Scientist: A lone tyrosine stands out in the helical site on our target, a Rap1a immunity protein domain-containing protein from Maricaulis. The binder is a nanobody, numbered sequentially along its chain.

The target: MPAPALLASLLFVQPVTAGFSEDPAQASIWLQQACRIQQVGYSGGVPVDHTEFCTCFDRNLREASTDDVYRVFALGSQGAVREQGLIEDWESARDTAAAEAGAMAPEVQASFTTILQSSLMACMNFSFQGE

The starting nanobody: QVQLAESGGGLVQPGGSLRLSCSASGGTSGLYSMGWYRQAPGKQRELVASILLGGPGVTNYADSVKGRFTISRDNVEKRVYLEMNNLKPEDTAVYYCNALKIFRAYWGQGTQVTVSS

Colleague: The structures and binding outcomes are all computed estimates, and none has been measured. Each mutant is compared with the parent sequence, meaning the best design so far.

Scientist: Does F103->Y, in CDR3, bind more tightly than the starting sequence?

Colleague: No, it is predicted to bind far less tightly. F103 nestles among the target's L31, A34, C35, Q38, F57 and S77, with a backbone hydrogen bond to Q39. Tyrosine gives no reliable pose, so that largely nonpolar pocket may not accommodate a hydroxyl.

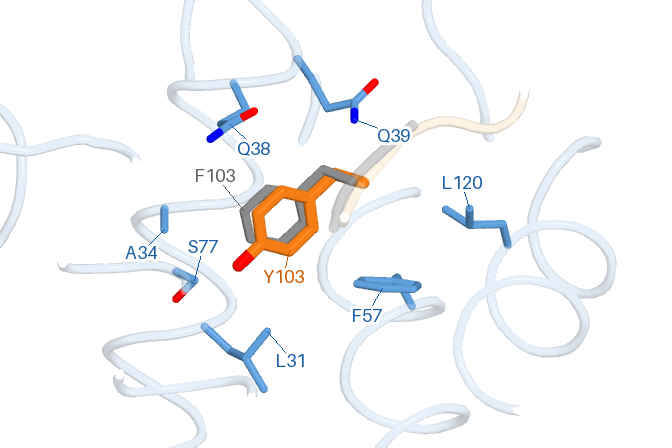
F103->Y, with the old side chain gray, the new one orange, and target residues including L31, Q38 and F57 blue. In every panel, a dashed line is a polar contact in that particular model; the text follows the consensus of the predictions, so the two can differ.

Scientist: Does V58->M + F103->Y improve the fit?

Colleague: No, predicted binding worsens greatly. V58, in CDR2, normally touches the target's Q109 and A110, but this mutant cannot be placed with confidence. The tyrosine could account for that alone, leaving methionine's effect unknown.

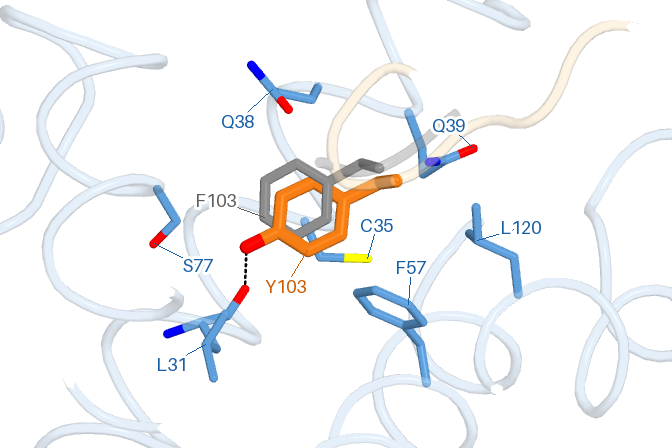
F103->Y near target L31, C35, Q38 and F57.

Scientist: Does I102->F, in CDR3, give better affinity?

Colleague: No, much poorer predicted affinity. Isoleucine rests against the target's F73 and S77, while phenylalanine keeps F73 and trades S77 for G76. Although the binder's Y32 and K101 gain contacts, the ring seems to suit this spot less than a compact branched chain.

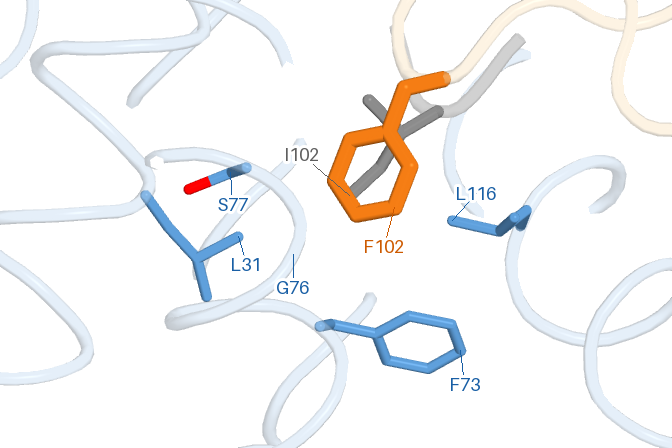
I102->F near target F73, G76 and S77.

Scientist: Does R104->L, further along the loop, bind more tightly?

Colleague: No, less tightly in the prediction. Both side chains lie against the target's Y42, so the contacts don't explain it. Arginine's flat, charged end may be the better partner for an aromatic ring.

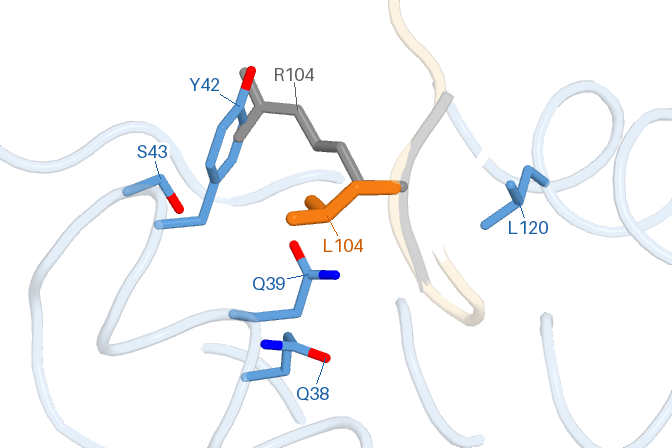
R104->L near target Q38, Q39 and Y42.

Scientist: Does N98->R, at the base of CDR3, improve complementarity?

Colleague: No, modelled binding is far worse. Asparagine hydrogen-bonds to the target's Q117, whereas arginine yields no dependable pose. A long, charged chain may be hard to house here.

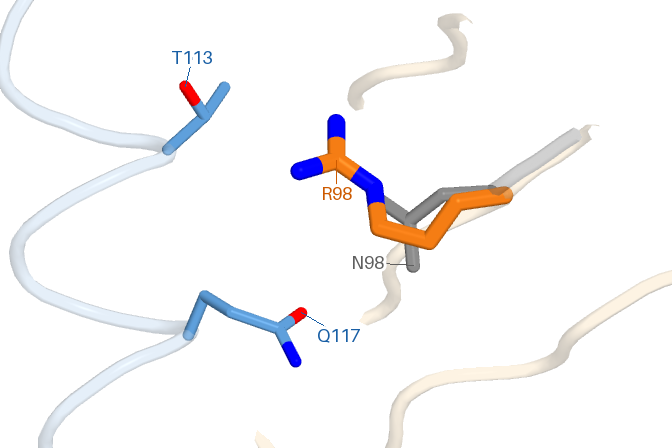
N98->R near target T113 and Q117.

Scientist: Is affinity better with A105->L, in CDR3?

Colleague: No, it is expected to be poorer. Alanine only grazes the target's Q117 and L120. Leucine presses against both and reaches M121, and the binder's Y37 and L100 gain contacts too. These additions leave the decline unexplained.

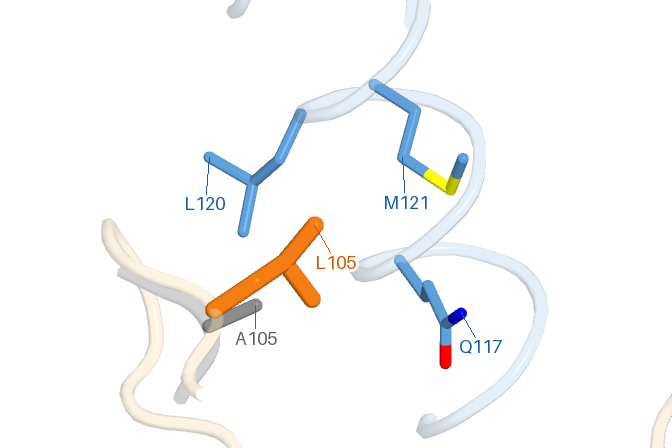
A105->L near target Q117, L120 and M121.

Scientist: Does I102->P + F103->Y tighten binding?

Colleague: No, predicted binding is much weaker. No trustworthy pose emerges to show what becomes of the loop's hold around the target's F57, F73 and S77. Proline could distort CDR3, but the tyrosine is already damaging by itself.

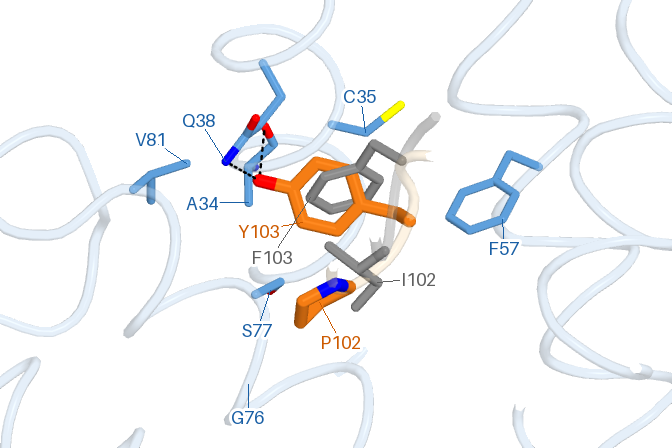
I102->P + F103->Y near target Q38, F57 and S77.

Scientist: Does S50->N + L100->H, in CDR2 and CDR3, make a better interface?

Colleague: No, computed binding worsens. S50 touches the target's T113, and asparagine hydrogen-bonds to it. Histidine keeps leucine's contacts with target T113 and Q117 and adds a hydrogen bond to Q117, but the binder's I102 loses target F73. The new bonds may not repay the cost of burying polar groups, though neither mutation is tested alone.

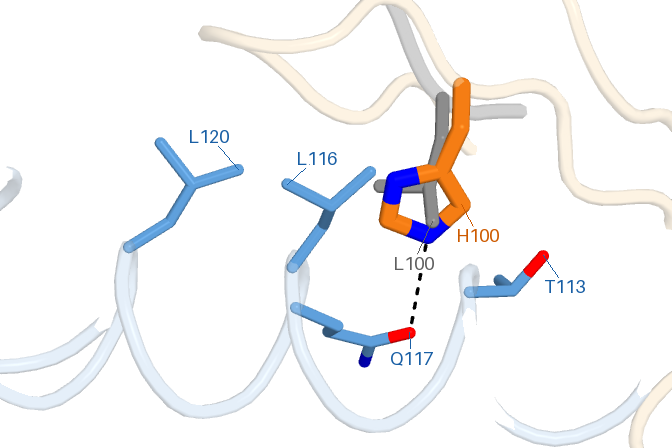
L100->H near target T113, L116 and Q117.

Scientist: Does P56->G + K101->Q have better affinity than the parent sequence?

Colleague: Yes, better predicted affinity, and it becomes the parent sequence. In CDR3, lysine only brushes the target's Y42 and L120, while glutamine hydrogen-bonds to Y42. Position 56, in CDR2, has no lasting target contact either way. The new bond is a plausible cause, but glycine's flexibility could contribute.

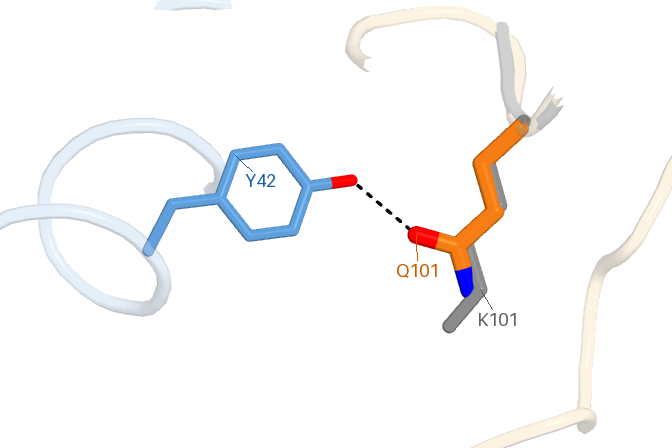
K101->Q beside target Y42.

Scientist: Does Y32->I, in CDR1, bind more tightly than that?

Colleague: Yes, it is predicted to, and the mutation is carried forward. Tyrosine touches the target's F73, F112 and L116. Isoleucine keeps only L116, while the binder's V58 gains target P106. Perhaps the smaller side chain lets the nanobody settle more comfortably.

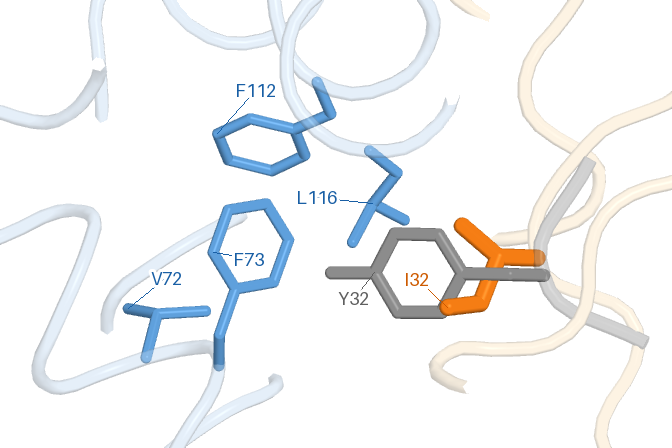
Y32->I near target F73, F112 and L116.

Scientist: Does L31->I, in the binder's CDR1, improve the fit?

Colleague: No, modelled binding is essentially unchanged, so leucine stays. Neither side chain makes consistent contact with the target.

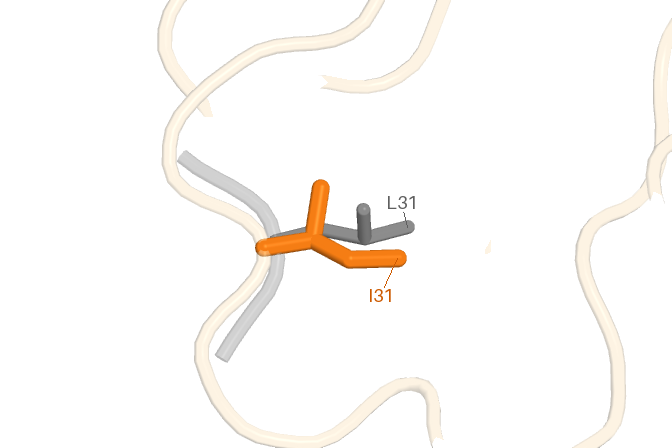
Binder L31->I, with no target residue close enough to draw.

Scientist: Does G56->R + Q101->E give better affinity?

Colleague: No, predicted affinity is about equal, and the parent sequence stands. Position 56 still has no stable contact, and the binder's I32 loses target L116. Glutamate keeps the hydrogen bond to target Y42, suggesting that either an amide or a carboxylate can serve.

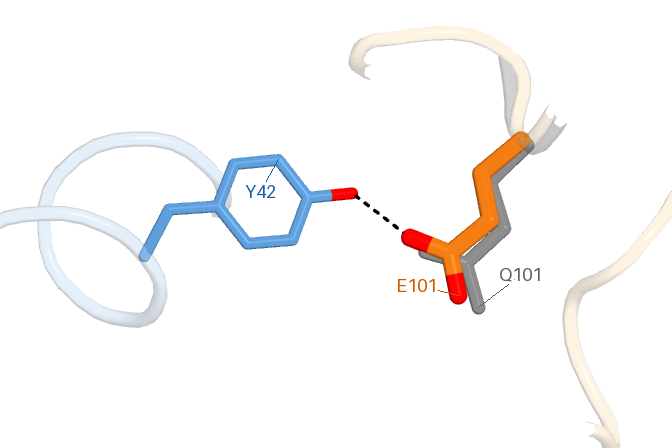
Q101->E beside target Y42.

Scientist: Does G54->V, in CDR2, bind more tightly?

Colleague: No, about as tightly by prediction, so it isn't kept. Neither residue engages the target steadily, which probably explains the indifference.

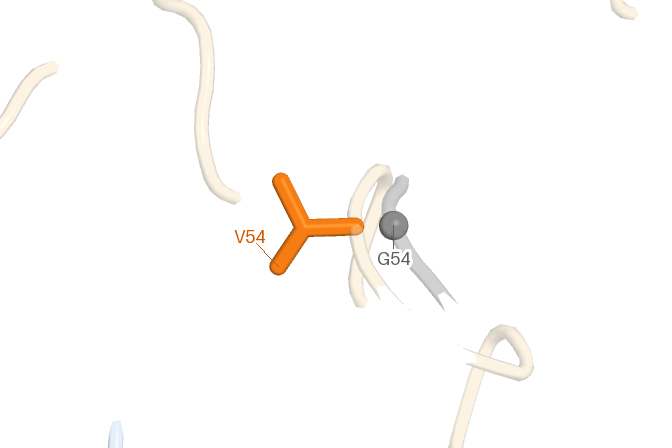
G54->V, with no target residue close enough to draw.

Scientist: Does I102->H improve complementarity?

Colleague: No, predicted binding worsens sharply. Histidine touches the target's G76 and S77 and hydrogen-bonds to the S77 backbone, but gives up isoleucine's contact with F73. Like phenylalanine, it brings a ring toward G76, so shape may matter as well as polarity.

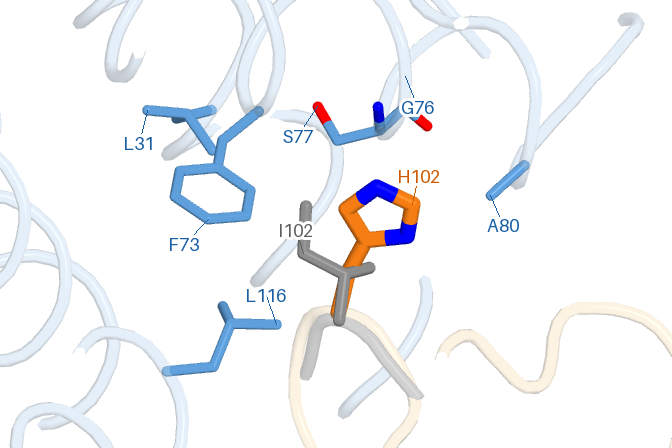
I102->H near target F73, G76 and S77.

Scientist: Is affinity better with N98->L?

Colleague: Yes, computed affinity is better, and the mutation joins the parent sequence. Leucine gives up the hydrogen bond to the target's Q117 and only skims T113 and Q117. Meanwhile, the binder's framework L47 gains target T114, and its L100 picks up target L116 as I32 lets go. A moderately sized nonpolar residue may help its neighbours pack in a way arginine cannot.

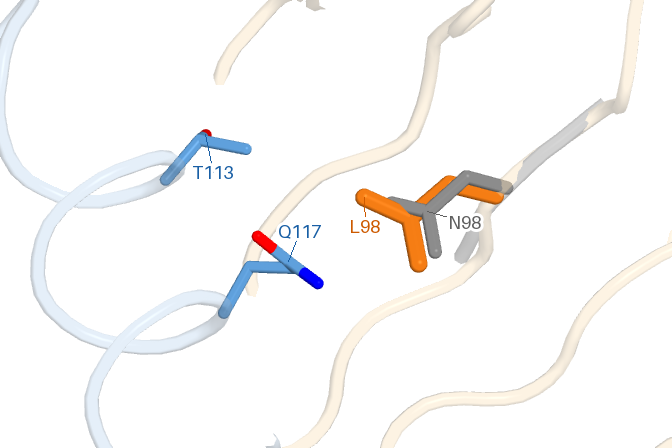
N98->L near target T113 and Q117.

Scientist: Does S33->N + A105->M bind more tightly?

Colleague: No, far less tightly in the prediction. In CDR1, asparagine keeps serine's hydrogen bond to the target's T113 and also presses against it, and the binder's S50 gains a bond to T113. Methionine reaches target L120, M121 and M124, where alanine scarcely meets L120. Crowding is possible, but the contacts don't reveal which mutation is responsible.

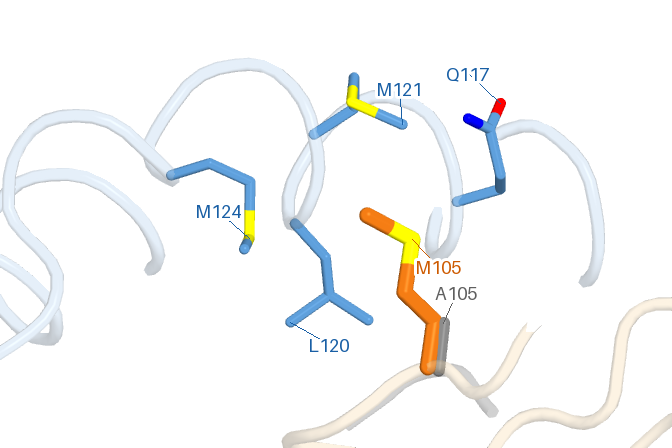
A105->M near target L120, M121 and M124.

Scientist: Does S33->P improve the interface?

Colleague: No, predicted binding is much worse. The nanobody adopts a different pose, with proline against the target's Q117. Proline cannot donate serine's hydrogen bond to target T113, and it may also reshape the loop.

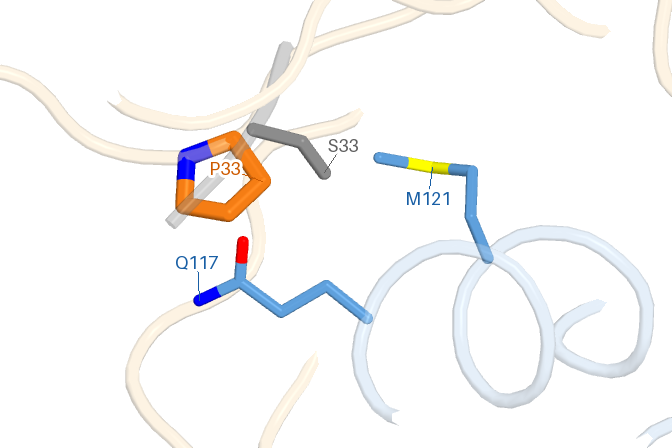
S33->P, with the old binder laid onto the new pose, near target Q117 and M121.

Scientist: Which design comes out best overall?

Colleague: The one carrying Y32->I + P56->G + N98->L + K101->Q. It is predicted to bind far better than the start, with a confidently modelled interface.

Its sequence: QVQLAESGGGLVQPGGSLRLSCSASGGTSGLISMGWYRQAPGKQRELVASILLGGGGVTNYADSVKGRFTISRDNVEKRVYLEMNNLKPEDTAVYYCLALQIFRAYWGQGTQVTVSS

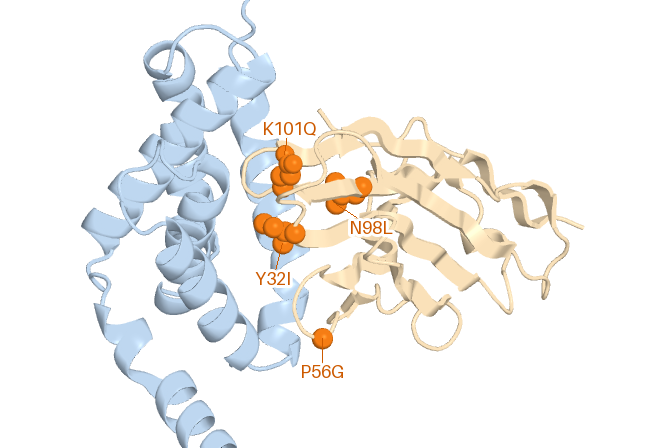
The final complex, with the target pale blue, the binder pale orange, and side chains that differ from the start as orange spheres.

Scientist: So what does this target want from a binder?

Colleague: The predictions favor a nonpolar CDR3 core: phenylalanine at 103 in the pocket lined by the target's L31 and F57, isoleucine at 102 against F73 and S77, and leucine at 100 on T113 and L116. Beside the target's Y42, they favor a hydrogen-bonding partner at 101 and arginine at 104.

They also favor aliphatic side chains at binder positions 32 and 98, and a small serine at 33 bonding to target T113. CDR2 and the framework complete the interface along the target's helix from Q109 to Q117, while binder positions 31, 54 and 56 appear tolerant.

They disfavor tyrosine at 103, aromatic rings at 102, arginine at 98, proline at 33 and extra bulk at 105, even where a larger side chain touches more of the target.